Target, a bacterial DUF4258 domain-containing protein: MRIKFSRHAKRRAKLYRLSLLAIENVLKKENLSLGKHEIVEEMEGQKFPIKIVVSVEEDTVIVITAYPLKRRKKKR

Starting binder, a nanobody (VHH): EVQLQASGGGLVQAGGSLRLSCAASRSLSSMTNMGWYRQAPGKQRELVASINFFGSTNYPDSVKGRFAISRDNAENTVYLQMNSLKPEDTAVYYCNTVSLRRESFWGQGTQVTVSS

This is the structural model for those sequences.
């Protein structure tokens, strides 16, 4: 089983200063099946929980995106 | 369909060791999770060890430090090394695998009996 990052996921990780290695370590603890998964994890050094979106295809886990889950006030 | 054959159970004195084996009829590389469960008479079946696709393991506190799960993908076999056995470990032990398609497969049990 391989873990690959999409171009979008790499860009998001850079934007939010998320370690790719830390994301990989979170994913390696999961029991992932084929299809799409959303994982929410509190990561060291991060103020907010991080949402990681992956797609599992055959023997590859593709990280689609990752971003912090921030509380937003309701907008008018 | 996946066939799972568990073996290695038996009678052992407290403080002893046993190694359980679970042979799979299909490649373990297609399984997201593999595990060992046990059930004593009158009790619910409980997890005692699991190992996922990436090799990450999980153990309940009752066996942590005494039991070790491992796998051999070339032999399509999952092992449970049980050390420092206690009478409380007496149960029927079952292996389980879960495929990438969320299909769950169970082996037939193997009896482990730990005497004082």

The site combines a helical stretch of the target (L27, K28, K29), loop residues (M1, E30 to L34, E58) and strand residues (I3, H37, V61). Nanobody positions are numbered sequentially, not by an antibody scheme. All structures and binding changes here are computed, and none is confirmed by measurement.

At the start, the binder's CDR1 hydrogen-bonds to the target's L32 backbone through T32 and touches target N31 through N33. In CDR2, N52 and S56 bond to target backbone, while F53 and F54 lie against target M1. In CDR3, L100 and R101 meet target L34, and R102 meets target S33. Every mutation below is in the binder and is made on, and compared with, the best design so far.

Up, down or flat: how does N33->H/M34->E affect binding?

Prediction: Up, and both mutations carry forward. Binder H33 rests against target N31, as the asparagine did, and binder position 34 has no lasting target contact before or after. Nearby, binder T32 trades its hydrogen bond to the target's L32 backbone for contact with target S33. The histidine ring may offer N31 a broader surface, but neither mutation can be credited separately.

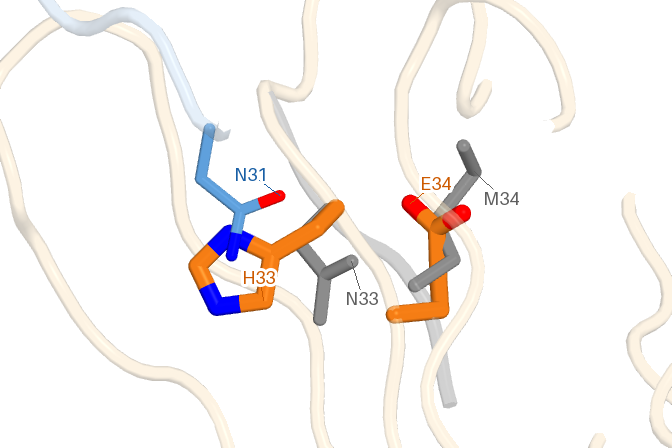
N33->H/M34->E near target N31, with old side chains gray, new ones orange and target residues blue. Each close-up shows one of several predicted models, with close polar atoms joined by dashes; only those that persist from model to model count as bonds in the text.

What is the net effect of T32->L/N52->R on binding?

Prediction: A large net loss, with no reliable placement of the binder. Binder T32 had touched target S33, and N52 had hydrogen-bonded to the backbone of target K28 and E30. Arginine may be too long to reproduce those bonds, though the bulkier leucine could also contribute.

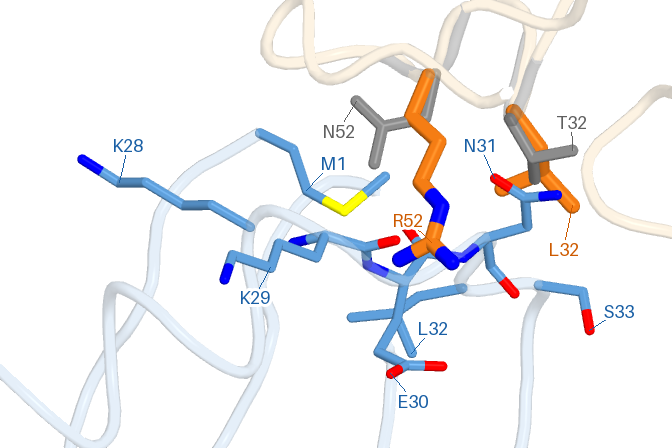
T32->L/N52->R laid onto the earlier pose, near target K28, E30 and S33.

How does binding shift, if at all, with R101->S/R102->W?

Prediction: It shifts far downward, and the modelled complex becomes uncertain. Binder R101 only grazes target L34 in the best design so far, whereas R102 lies along target S33 and hydrogen-bonds to it. Losing R102 looks the likelier cause, but this pair cannot settle that.

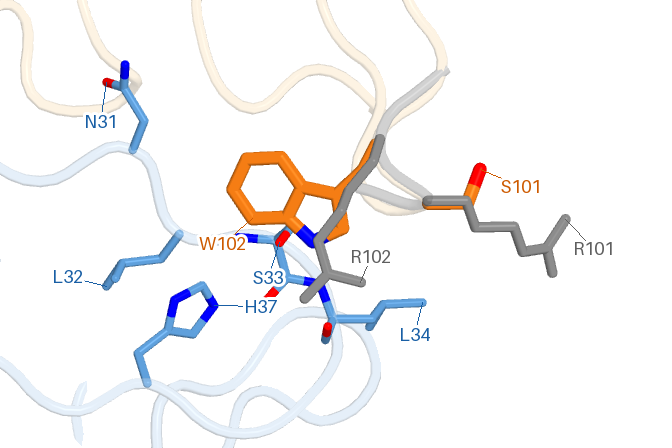
R101->S/R102->W laid onto the earlier pose, near target S33 and L34.

Is binding lost with T32->V/L100->R?

Prediction: Yes, it declines sharply. Binder R100 keeps the leucine's contact and backbone pairing with target L34, and adds a hydrogen bond to the target's E58 backbone and a salt bridge to target D59. In CDR1, however, V32 only brushes target N31, L32 and S33, and binder H33 loses its hold on N31. The new polar bonds may fail to make up for a loosened CDR1.

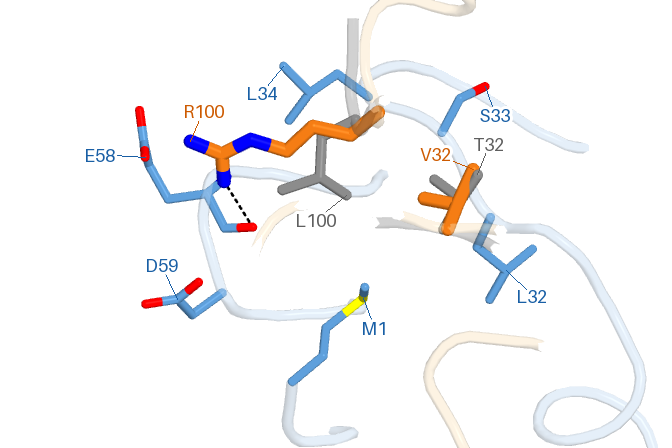
T32->V/L100->R with target S33, L34, E58 and D59.

Is T32->N harmful or helpful?

Prediction: Very harmful, apparently. Where the threonine touched target S33, the asparagine leans on target N31 and hydrogen-bonds to the target's L32 backbone. That looks like a reasonable exchange, so the contacts do not explain the size of the loss.

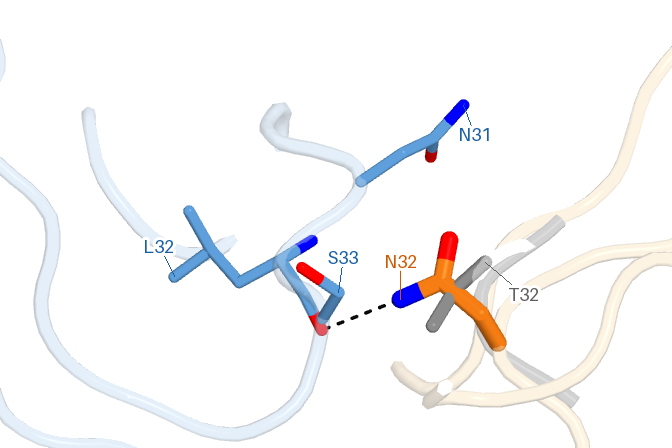
T32->N beside target N31, L32 and S33.

Does binding go up, go down or stay flat with R102->Y?

Prediction: Far down, with no dependable binding geometry. Tyrosine can form hydrogen bonds, but its rigid ring probably cannot copy the way the flexible, charged arginine both lies against target S33 and bonds to it.

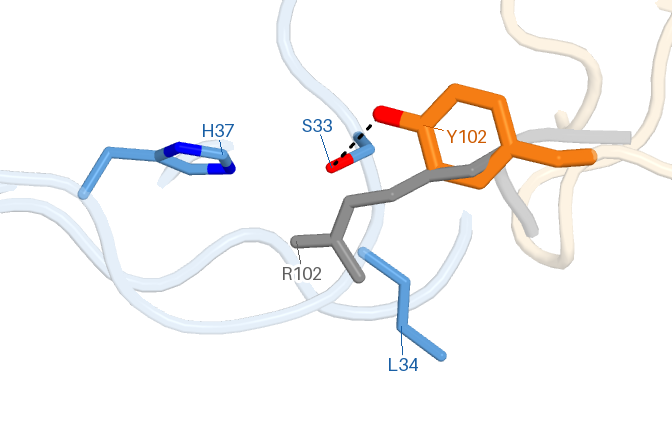
R102->Y near target S33, L34 and H37.

What is the net effect on binding of R102->G?

Prediction: A large net loss, again without a trustworthy pose. Glycine removes the side chain that engaged target S33 and may also loosen CDR3. Since both a large ring and no side chain fare badly, the arginine's own chemistry seems to matter.

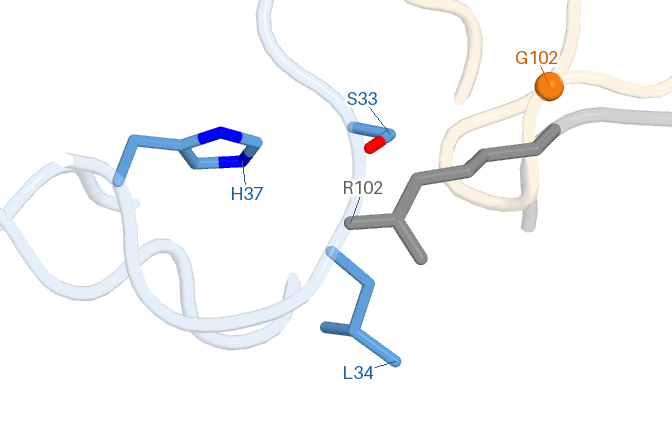
R102->G near target S33, L34 and H37.

Which way, if any, does N52->S shift binding?

Prediction: Steeply downward, and the binder's position is left in doubt. Serine is polar, but shorter than asparagine and without its amide, so it probably cannot bridge the backbone of target K28 and E30. The earlier arginine mutant is consistent with a need for this particular reach.

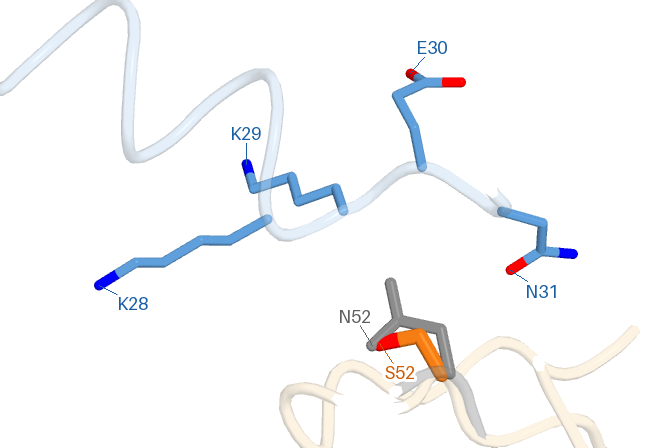
N52->S laid onto the earlier pose, near target K28 to N31.

Is binding lost with H33->S/S56->I?

Prediction: Yes, it falls heavily, and no convincing complex emerges. Serine offers less surface to target N31 than the binder's histidine did, and isoleucine lacks the hydroxyl with which binder S56 bonded to the target's K28 backbone. Either change could be responsible.

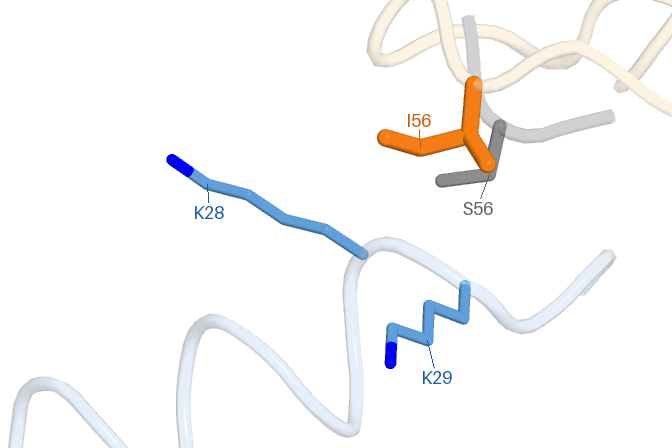
S56->I near target K28 and K29.

Is T32->M/R102->N harmful or helpful?

Prediction: Strongly harmful, apparently, with the docking unresolved. Both original side chains touched target S33. Methionine is longer and less polar than threonine, while asparagine lacks arginine's reach and charge. The single mutants at binder position 102 suggest that losing the arginine could be enough.

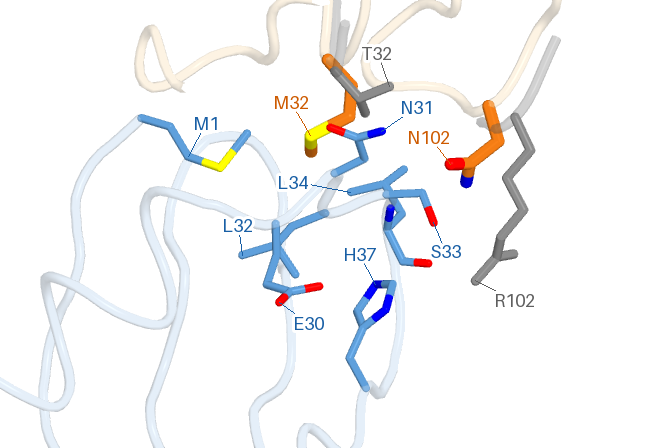
T32->M/R102->N laid onto the earlier pose, around target S33.

Up, down or flat: what does R101->W do to binding?

Prediction: Far down. The tryptophan sits more fully against target L34 than the arginine did, but the binder's pose moves. Accommodating the large ring may disturb the rest of the interface, outweighing a local hydrophobic gain.

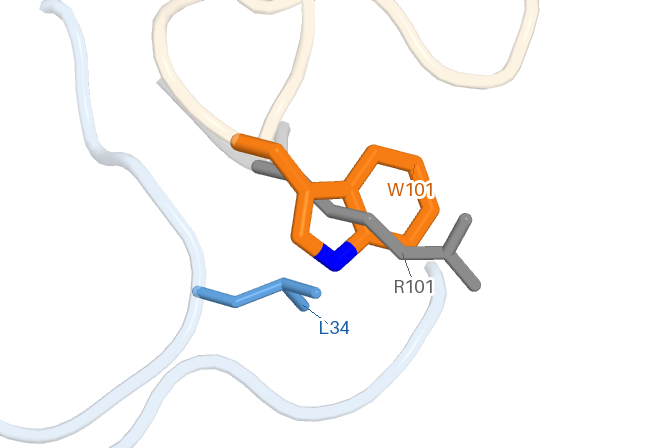
R101->W beside target L34.

What is the net effect on binding when the binder receives F54->L?

Prediction: A large net loss, and the pose cannot be trusted. Binder F54 spans target M1, I3 and K28, a patch that presumably offers two nonpolar side chains and the hydrocarbon stem of a lysine. Leucine is hydrophobic too, but may lack the breadth and flat face to cover it.

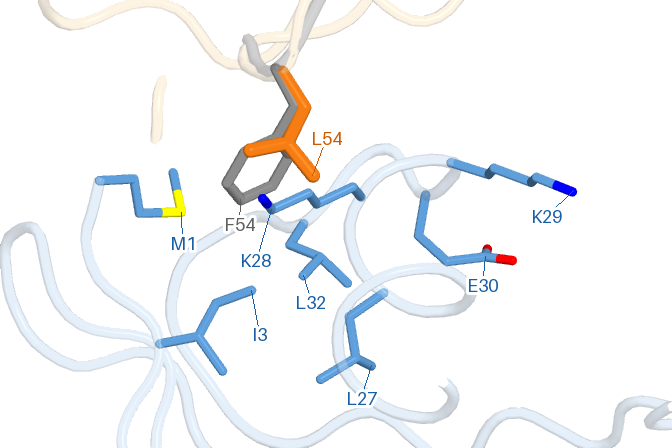
F54->L laid onto the earlier pose, near target M1, I3 and K28.

How does binding shift, if at all, with S56->Y?

Prediction: It shifts upward, and Y56 joins the best design so far. The serine's hydrogen bond to the target's K28 backbone gives way to contact between the tyrosine and target K29. An aromatic ring suits lysine's long stem and positive tip, and that pairing may be worth more than the bond it replaces.

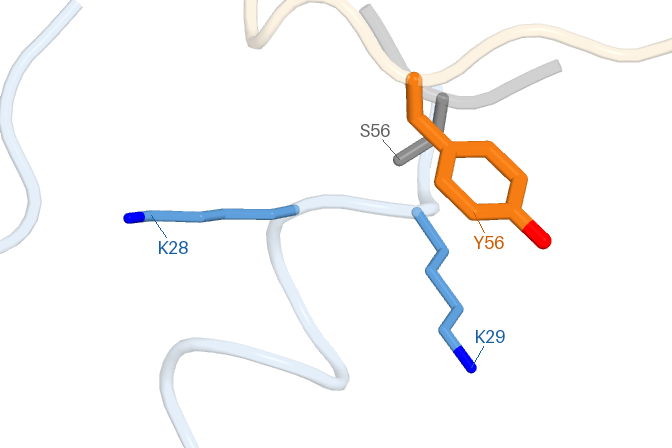
S56->Y with target K28 and K29.

Is binding lost with F54->S/Y56->L?

Prediction: Yes, severely, leaving no credible pose. This mutant removes the binder's ring against target M1, I3 and K28 as well as its ring against target K29. A small polar serine seems ill suited to the first patch, but the leucine's share of the loss is unknown.

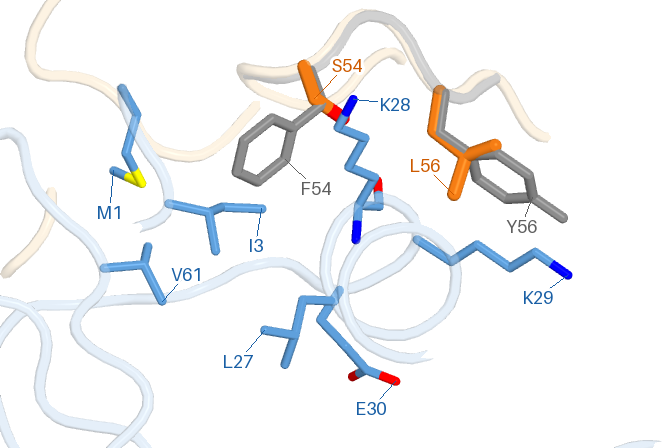
F54->S/Y56->L laid onto the earlier pose, near target M1, I3, K28 and K29.

Is Y56->G/L100->V harmful or helpful?

Prediction: Very harmful, apparently, and the binder's placement is unclear. Glycine has no side chain to offer target K29. Valine could in principle keep the backbone pairing of binder L100 with target L34, but has less reach for side-chain contact. The two effects cannot be separated.

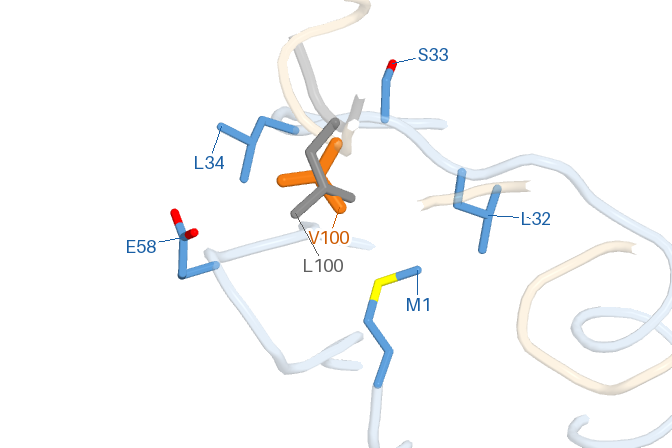
L100->V near target L34 and E58.

Up, down or flat: how does T32->N affect binding now that the binder carries Y56?

Prediction: Down, though less steeply than before. The asparagine again swaps contact with target S33 for contact with target N31 and a bond to the target's L32 backbone. This time binder R101 also loses touch with target L34. Losses in both backgrounds suggest that threonine fits this position better, despite the hydrogen bond asparagine adds.

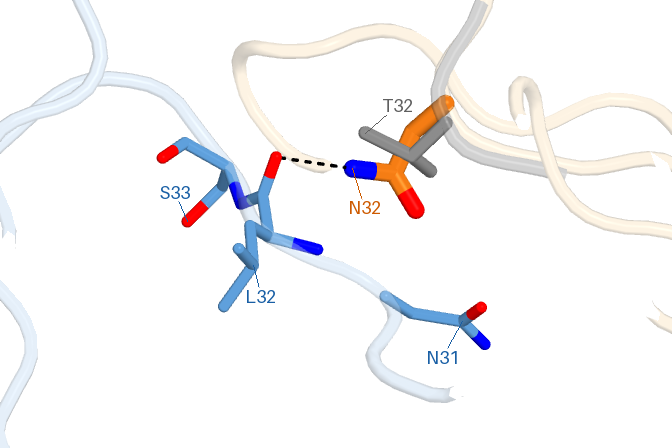
T32->N with target N31, L32 and S33.

What is the net effect of F54->V on binding?

Prediction: A large net loss, with no well-defined complex. Valine is smaller still than leucine and probably leaves much of the target's M1, I3 and K28 patch uncovered. Hydrophobicity alone does not seem sufficient here.

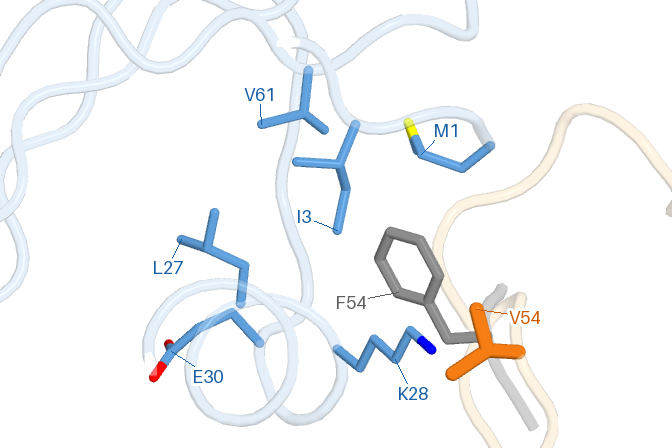
F54->V near target M1, I3 and K28.

Does L100->M shift binding, and if so which way?

Prediction: It hardly shifts, so the leucine stays. Methionine preserves the contact and backbone pairing with target L34, and also reaches target M1 and S33. The wider contact brings no clear benefit, perhaps because a more flexible side chain costs more to hold in place.

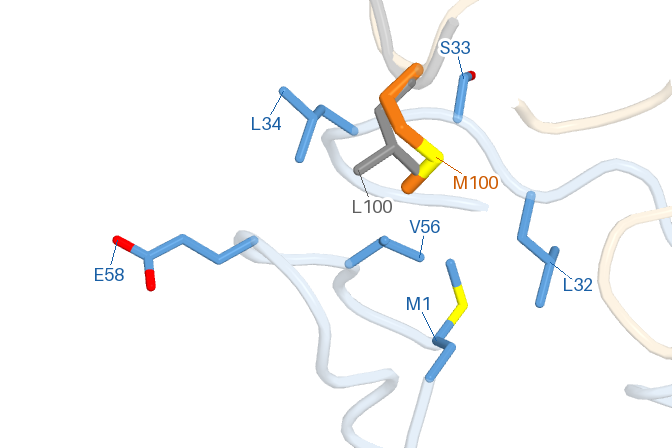
L100->M with target M1, S33 and L34.

Is binding lost with F53->I?

Prediction: No, it is gained, and I53 is kept. Isoleucine nestles against target M1 as the phenylalanine did, and binder L100 picks up contact with target E58. A more compact hydrophobic residue may let the binder settle better, though the contacts do not establish that.

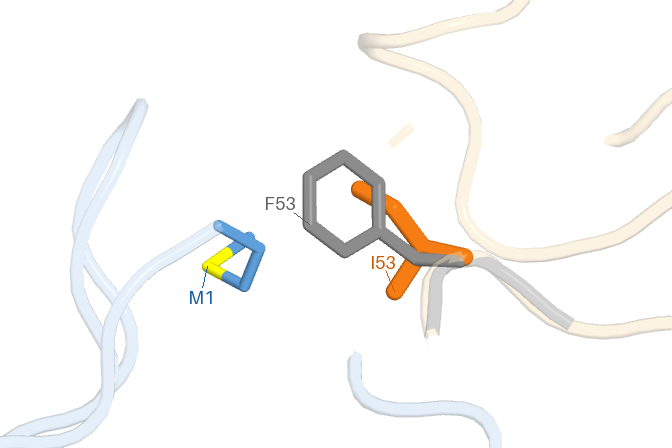
F53->I beside target M1.

The best design overall carries N33->H/M34->E/F53->I/S56->Y. It has a confidently modelled interface and is predicted to bind far better than the starting nanobody.

Its sequence: EVQLQASGGGLVQAGGSLRLSCAASRSLSSMTHEGWYRQAPGKQRELVASINIFGYTNYPDSVKGRFAISRDNAENTVYLQMNSLKPEDTAVYYCNTVSLRRESFWGQGTQVTVSS

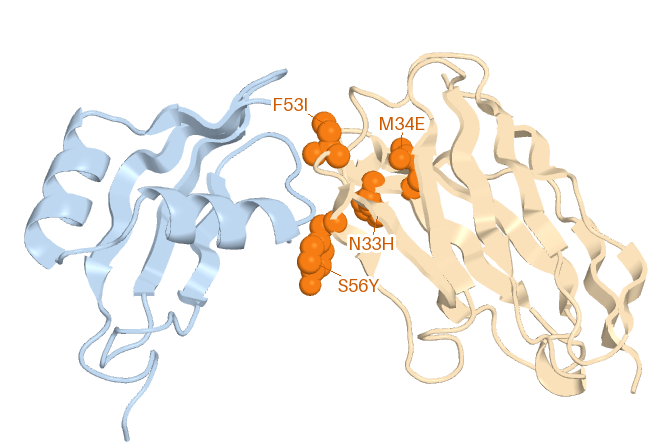
The final complex, with the target pale blue, the binder pale orange and side chains that differ from the start as orange spheres.

For this target, the predictions favor a CDR2 that combines precise hydrogen bonding with well-sized nonpolar surfaces. Binder N52 supplies an amide for the backbone of target K28 and E30, and F54 a broad ring for target M1, I3 and K28. A compact hydrophobic I53 suits target M1, and an aromatic Y56 suits target K29. In CDR3, they favor R102 against target S33, and leucine or methionine at binder position 100, paired backbone to backbone with target L34. In CDR1, they favor keeping T32 and placing H33 against target N31, although the histidine's benefit is never separated from that of binder E34.

The predictions argue against shrinking binder N52 or F54, replacing R102, or putting asparagine at position 32 or tryptophan at 101. They also caution against judging a mutation by its new contacts alone, since mutants that add a hydrogen bond, a salt bridge or extra packing can still be predicted to bind no better, or much worse.